Antibody variants against an Erysipelotrichaceae helix-turn-helix transcriptional regulator

Target regulator: MTQQKGGYMKVDVDKLNEEIQKKEWSINELAKHSGVDKSTISRLLNGRSCSVATAQSLVSALGISSKKAGSIFFGN

Starting antibody Fv: VH: QVQLVQSGAEVKKPGASVKVSCKASGYNFIYSAVHWVRQAPGQGLEWMGYINPLDGKAKYNEKFKGKATMTSDTSASTAYMELSSLRSDDTAVYYCARRNPYTGDLDYWGQGTTVTVSS VL: DIVMTQSPSTLSASVGDRVTITCKASQSIDNSLAWYQQKPGKAPKLLISDASSLQSGVPSRFSGSGSGTEFTLTISSLQPDDFATYFCQQNDEAPLTFGQGTKLEIK

This is the structural model for those sequences.
Amino acid sequence: MTQQKGGYMKVDVDKLNEEIQKKEWSINELAKHSGVDKSTISRLLNGRSCSVATAQSLVSALGISSKKAGSIFFGN
Amino acid sequence: QVQLVQSGAEVKKPGASVKVSCKASGYNFIYSAVHWVRQAPGQGLEWMGYINPLDGKAKYNEKFKGKATMTSDTSASTAYMELSSLRSDDTAVYYCARRNPYTGDLDYWGQGTTVTVSS
Amino acid sequence: DIVMTQSPSTLSASVGDRVTITCKASQSIDNSLAWYQQKPGKAPKLLISDASSLQSGVPSRFSGSGSGTEFTLTISSLQPDDFATYFCQQNDEAPLTFGQGTKLEIK
Repeated sequence: MTQQKGGYMKVDVDKLNEEIQKKEWSINELAKHSGVDKSTISRLLNGRSCSVATAQSLVSALGISSKKAGSIFFGN
Repeated sequence: QVQLVQSGAEVKKPGASVKVSCKASGYNFIYSAVHWVRQAPGQGLEWMGYINPLDGKAKYNEKFKGKATMTSDTSASTAYMELSSLRSDDTAVYYCARRNPYTGDLDYWGQGTTVTVSS
Repeated sequence: DIVMTQSPSTLSASVGDRVTITCKASQSIDNSLAWYQQKPGKAPKLLISDASSLQSGVPSRFSGSGSGTEFTLTISSLQPDDFATYFCQQNDEAPLTFGQGTKLEIK
């Protein structure tokens, strides 16, 4: 059961949108820089959870500090 | 209802400046950048840059650096573009448009402001 | 800068005709392409996002297709309200760039 506890992260969509807006990136640009599919980004911006790996990729692409990342992507 | 209302037409002499305003309503102004697009007479559309009300930072198409200055006033939900050292080839219609924060497209546009520079 | 090239520059057609406008990008933009309609004296109006996604309130006779470098806008049965100039625009990278436009005129 190696993947069952790796879990999904809840997303503060408003805070994530603020970080994307600071870059003035479209969904395509965020996908390109993060390696995360457009469809995955679209779903989480509509309130769906995401994997830890997805969260890490977005945090890296957007240049978000560890502290700020915890306020945007959080566990259950 | 989302609406962008621009200031009225301007007639200027070469060397003057003009400041065009774009008042937004019907959405949260701070969360969508305002882009500026020009259209010279009989010409196509040309992207000039944007102002991001969230952090007050602008980004310019290199062609318009030094010509255009883009700012915003969040308390008035208004974006501004100032054009300096006007020349006759600055004669155009100038549009503001909202960039949709999810899709990235320019989904709502102002009515346009005609700036005429004549000697 | 990504150059967007539209063809034709002018298109004459009649009410009821099927028309197709093409747009070519100088490099792959995946599906990061929008189509706008502009009538004389008016601001552009967004019709299609992401190459093929119709905006709310846009008649279903409009459709978009393509990816990569070649894109089309199709009007399946032209109506009087559709005579306008059409622009494609890439939003893959700054500076955002438009095609030169296609003027759709009544025959």

The site spans helical target residues, including Glu18, Gln21, Asn28, Glu29 and Lys32, and a loop from Glu24 to Ser26. At the start, heavy-chain His35, Tyr50 and Arg99 gather around target Glu24. Numbering runs sequentially along each chain and follows no antibody scheme. All structures and binding outcomes here come from computation, not measurement.

1. Problem: What happens when light-chain Asp92 in CDR-L3 changes to Gln? Solution: The edit is predicted to be tolerated. A salt bridge to target Lys32 becomes a packing contact, and heavy-chain Tyr31 loses touch with target Glu18, so neither interaction seems essential. With no gain, the starting design remains the running best.

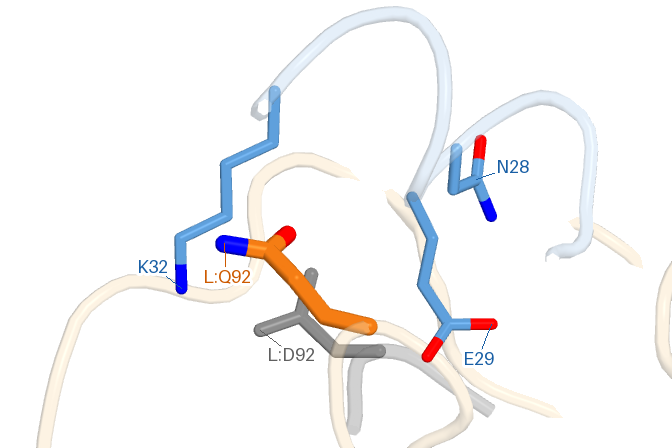
Light-chain Asp92 to Gln, with the old side chain gray, the new one orange, and target Asn28, Glu29 and Lys32 blue. These views use one predicted model apiece and draw its polar contacts as dashes; a bond that most other predictions lack is treated as absent in the text.

2. Problem: How does light-chain Asn91 to Arg, also in CDR-L3, fare? Solution: This variant is expected to be a much weaker binder. Asn91 only grazes target Glu29, and with Arg no reliable binding arrangement emerges. The charge looks suitable, but the long side chain may not fit here.

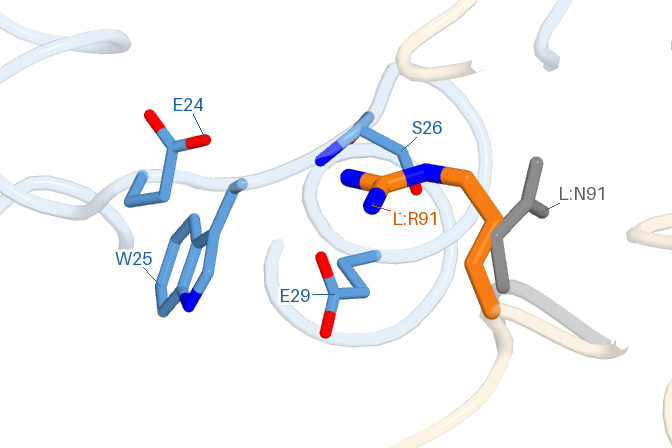
Light-chain Asn91 to Arg, overlaid on the earlier pose beside target Glu24, Trp25, Ser26 and Glu29.

3. Problem: What does heavy-chain Arg99 to Ile do in CDR-H3? Solution: Predicted affinity is far lower. Arg99 forms salt bridges with target Glu24 and Glu29 and a hydrogen bond to the Glu24 backbone. Nonpolar Ile can supply none of these, which probably explains why the antibody cannot be placed with confidence.

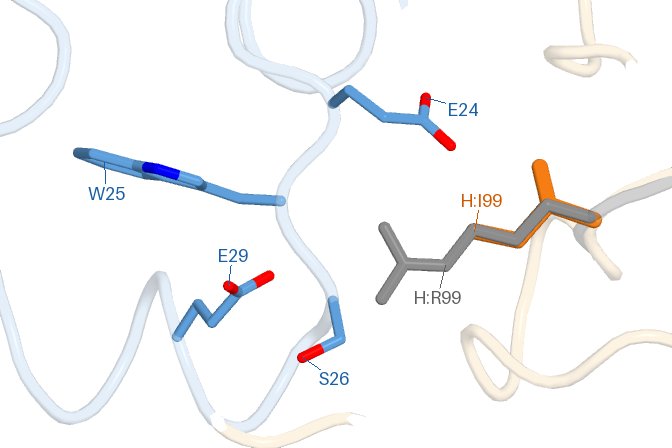
Heavy-chain Arg99 to Ile, overlaid on the earlier pose beside target Glu24, Trp25, Ser26 and Glu29.

4. Problem: What follows from heavy-chain Asn52 to Ile in CDR-H2? Solution: The edit is predicted to be severely damaging. Asn52 rests against target Gln21 and hydrogen-bonds to both its side chain and its backbone. The Ile variant has no dependable pose, plausibly because those bonds need a polar group.

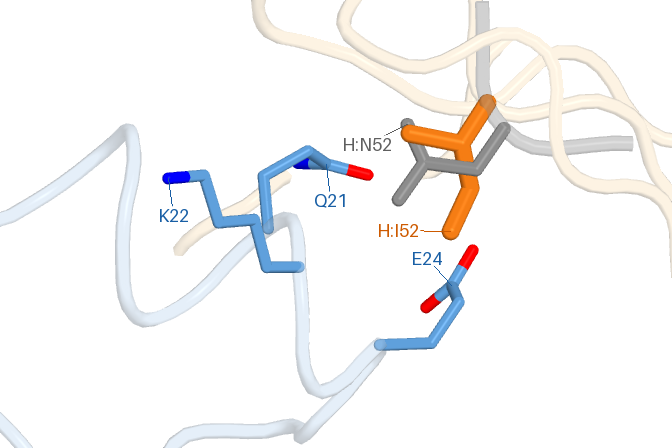
Heavy-chain Asn52 to Ile, with target Gln21, Lys22 and Glu24.

5. Problem: How does light-chain Ser32 to Leu in CDR-L1 compare? Solution: Predicted affinity is about the same. Ser32 has no consistent target contact, whereas Leu lies against target Asn28. That gain may be offset in the heavy chain, where Tyr31 loses target Glu18 and Asn52 stops packing against target Gln21.

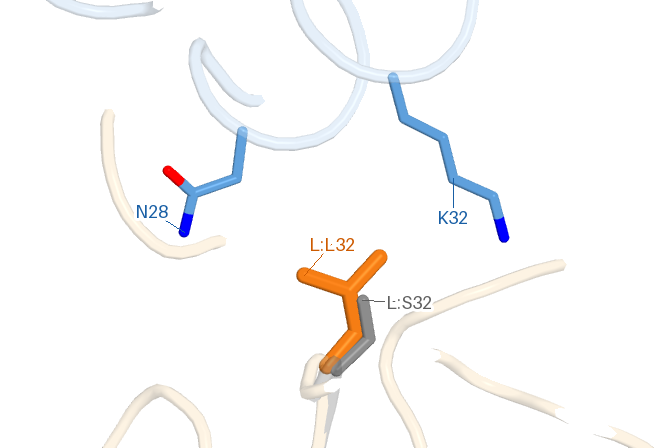
Light-chain Ser32 to Leu near target Asn28 and Lys32, with the old binder overlaid on the new pose.

6. Problem: What is the effect of heavy-chain Arg99 to Thr? Solution: It is expected to reduce affinity sharply. No trustworthy complex is predicted. Thr is polar, but it is presumably too short, and lacks the charge, to replace the arginine's links to target Glu24 and Glu29.

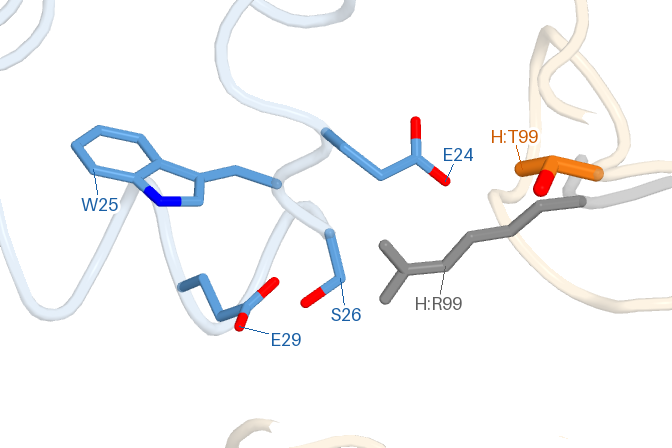
Heavy-chain Arg99 to Thr, overlaid on the earlier pose beside target Glu24, Trp25, Ser26 and Glu29.

7. Problem: What happens with heavy-chain His35 to Tyr in CDR-H1? Solution: The edit is predicted to be tolerated, without a gain. Like His, Tyr touches and hydrogen-bonds to target Glu24, suggesting that either polar ring serves. Heavy-chain Tyr31 and Leu54 lose contact with target Glu18 and Lys22, respectively.

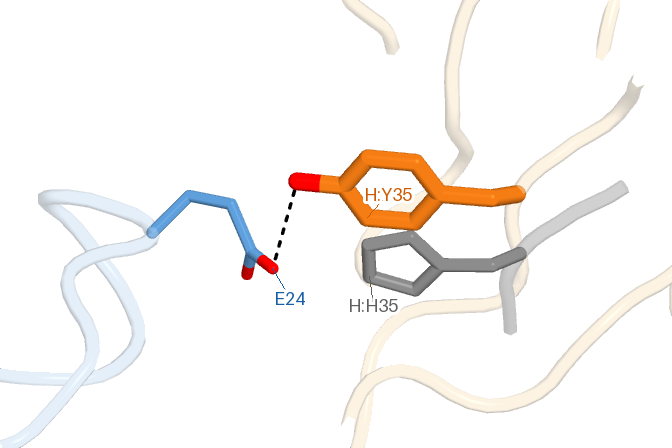
Heavy-chain His35 to Tyr, with target Glu24.

8. Problem: How does heavy-chain Tyr50 to Asn in CDR-H2 fare? Solution: The variant is expected to be a far weaker binder. The Tyr ring sits against target Glu24, and with Asn the binding geometry becomes uncertain. The smaller side chain probably leaves that glutamate poorly supported.

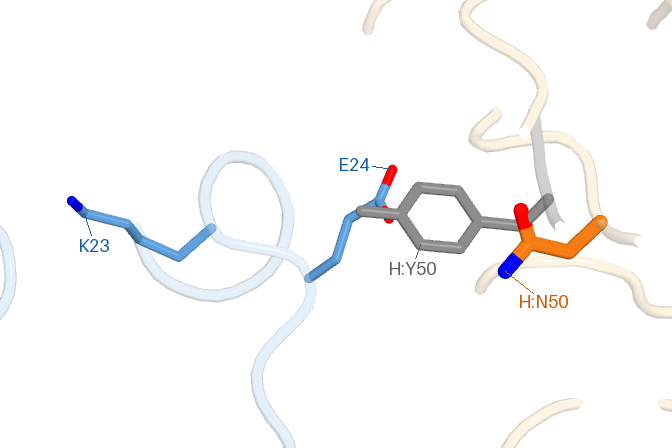
Heavy-chain Tyr50 to Asn, with target Lys23 and Glu24.

9. Problem: What does heavy-chain Ile30 to Ser do in CDR-H1? Solution: Predicted affinity is essentially unchanged. Both residues merely brush target Gln21, so this side chain seems to matter little. The starting design is still the running best.

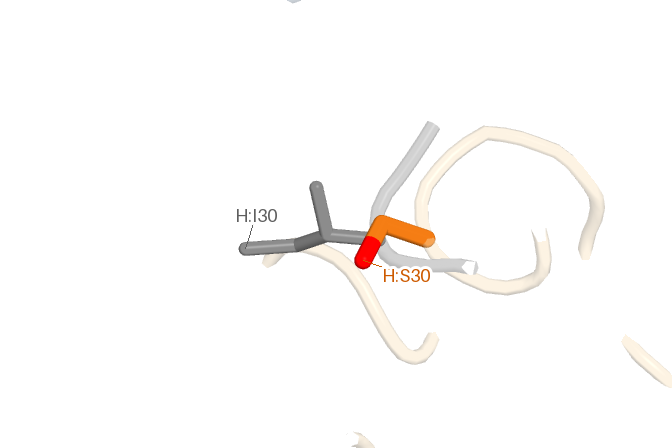
Heavy-chain Ile30 to Ser, with no target residue near enough to draw.

10. Problem: What follows from light-chain Ala94 to Lys in CDR-L3? Solution: The edit is expected to enhance affinity greatly. Ala94 makes no stable target contact. Lys packs against target Glu24, hydrogen-bonds to its backbone and forms salt bridges with both Glu24 and Glu29. Its reach and charge appear to suit this acidic pair, outweighing lost packing between heavy-chain Asn52 and target Gln21. This variant becomes the running best.

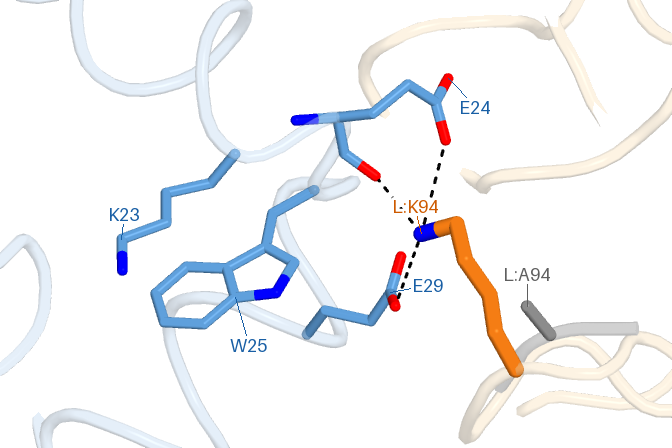
Light-chain Ala94 to Lys, with target Lys23, Glu24, Trp25 and Glu29.

11. Problem: How does heavy-chain Tyr31 to Arg in CDR-H1 compare? Solution: Predicted affinity is higher. In the running best, Tyr31 only skims target Glu18 and Gln21. Arg forms a salt bridge with Glu18, the likely source of the gain. The edit is carried forward alongside light-chain Lys94.

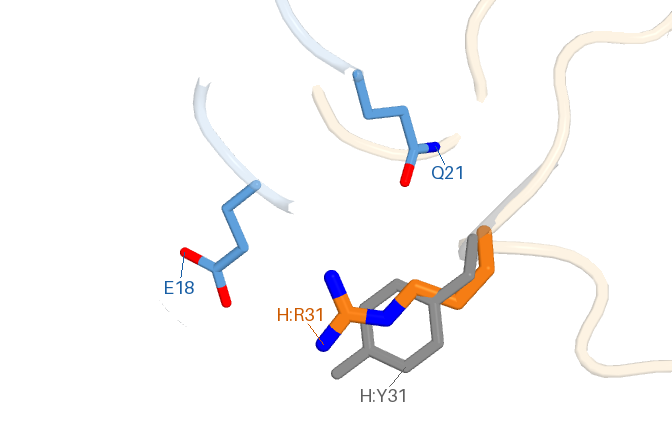
Heavy-chain Tyr31 to Arg, with target Glu18 and Gln21.

12. Problem: What is the effect of heavy-chain Arg99 to His? Solution: It is predicted to be highly damaging. His touches and hydrogen-bonds to target Glu24, but the arginine's backbone bond and both salt bridges disappear, probably because His is shorter and mostly neutral. Heavy-chain Tyr102 also loses its backbone bond to target Ile27. Target Asn28 gains a hydrogen bond with light-chain Ser32 but loses those with heavy-chain Thr103 and light-chain Asp50.

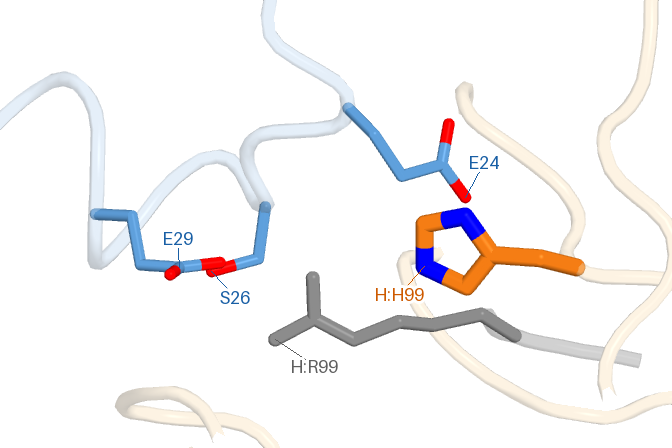
Heavy-chain Arg99 to His, with target Glu24, Ser26 and Glu29.

13. Problem: What happens with light-chain Asp50 to Gln in CDR-L2? Solution: The variant is expected to be a stronger binder. Asp50 hydrogen-bonds to target Asn28, while Gln scarcely reaches Ile27 and Asn28, so the benefit seems indirect. Light-chain Asp30 gains a salt bridge to target Lys38, and light-chain Asn31 and Ser32 gain hydrogen bonds to target Asn28. These may outweigh the backbone bonds lost from heavy-chain Pro101 to target Ile27 and from heavy-chain Thr103 to target Asn28. The edit joins the running best.

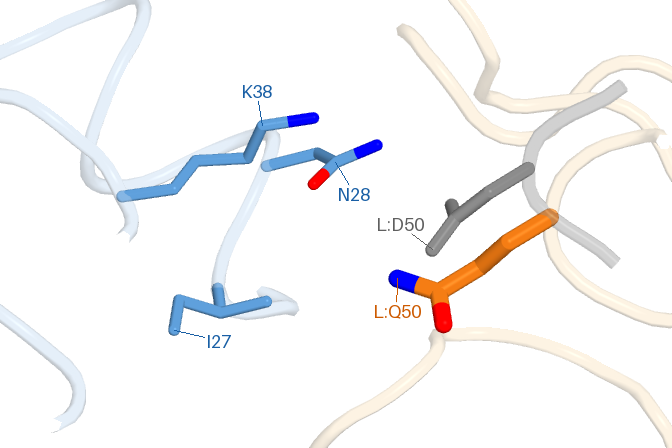
Light-chain Asp50 to Gln, with target Ile27, Asn28 and Lys38.

14. Problem: How does heavy-chain Arg99 to Asp fare? Solution: Predicted affinity is much lower. Arg99 pairs with target Glu24 and Glu29, whereas the Asp variant yields no convincing complex. A short, negative side chain would likely repel both glutamates.

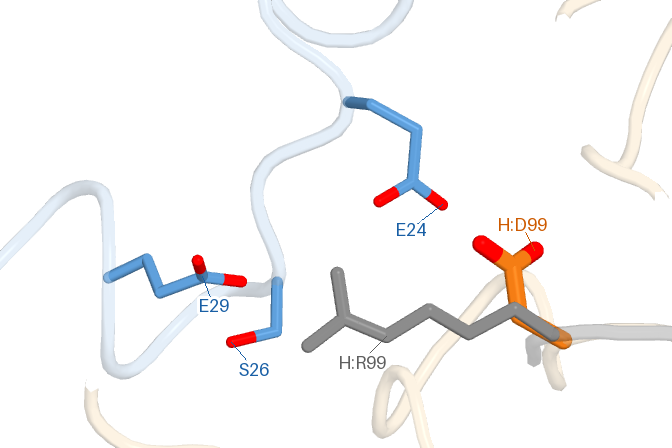
Heavy-chain Arg99 to Asp, overlaid on the earlier pose beside target Glu24, Ser26 and Glu29.

15. Problem: What does heavy-chain Gly104 to Ala do in CDR-H3? Solution: It is expected to reduce affinity substantially. Gly104 lightly touches target Ser26, and Ala packs against it. However, heavy-chain Tyr102 loses its backbone bond and packing with target Ile27, and light-chain Lys94 loses its salt bridge to target Glu24. The added methyl group may wedge the surfaces apart.

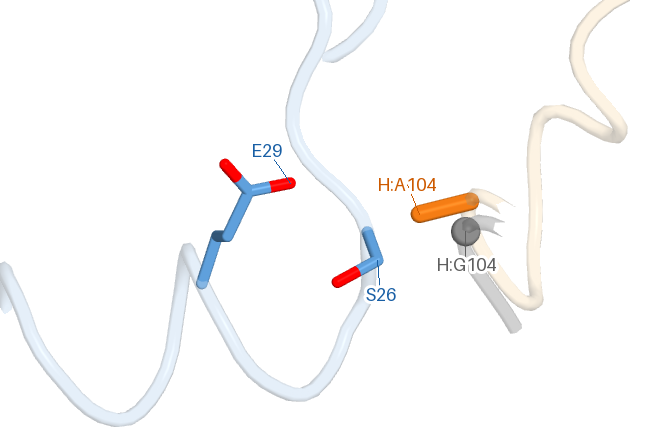
Heavy-chain Gly104 to Ala, with target Ser26 and Glu29.

The best design overall combines light-chain Ala94 to Lys, heavy-chain Tyr31 to Arg and light-chain Asp50 to Gln. Its interface is modelled with confidence, and it is expected to be a far stronger binder than the start.

Final sequence: VH: QVQLVQSGAEVKKPGASVKVSCKASGYNFIRSAVHWVRQAPGQGLEWMGYINPLDGKAKYNEKFKGKATMTSDTSASTAYMELSSLRSDDTAVYYCARRNPYTGDLDYWGQGTTVTVSS VL: DIVMTQSPSTLSASVGDRVTITCKASQSIDNSLAWYQQKPGKAPKLLISQASSLQSGVPSRFSGSGSGTEFTLTISSLQPDDFATYFCQQNDEKPLTFGQGTKLEIK

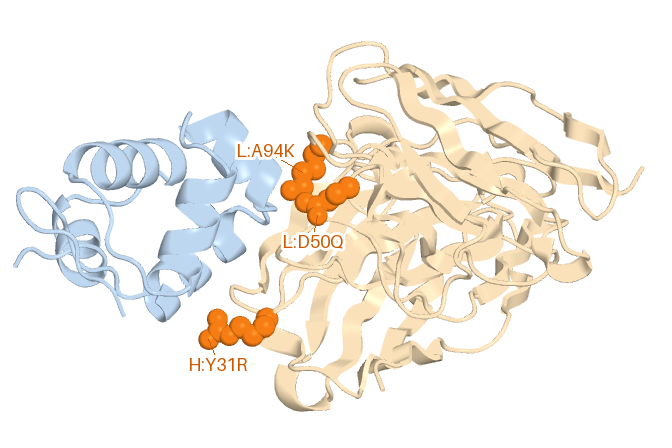
The final complex, with the target pale blue, the binder pale orange and side chains that differ from the start as orange spheres.

The predictions favor long, positive side chains facing target Glu24 and Glu29, supplied by heavy-chain Arg99 and light-chain Lys94, with heavy-chain Arg31 meeting target Glu18. Around target Glu24, they also favor the ring of heavy-chain Tyr50 and a hydrogen-bonding ring, His or Tyr, at heavy-chain position 35. Target Gln21 suits the polar amide of heavy-chain Asn52.

Elsewhere, the favored arrangement keeps heavy-chain Gly104 beside target Ser26 and pairs the backbone of heavy-chain Tyr102 with target Ile27. With neutral Gln at light-chain position 50, polar CDR-L1 residues engage target Asn28, while acidic light-chain residues meet target Lys32 and Lys38. Heavy-chain position 30 and light-chain positions 32 and 92 show some latitude, at least in the starting design.

The predictions argue against replacing heavy-chain Arg99 with shorter neutral or acidic residues, and against making heavy-chain Asn52 nonpolar, Tyr50 smaller or Gly104 larger. They also disfavor Arg at light-chain position 91: positive charge seems to help only where the side chain has both the room and the reach to meet its partner.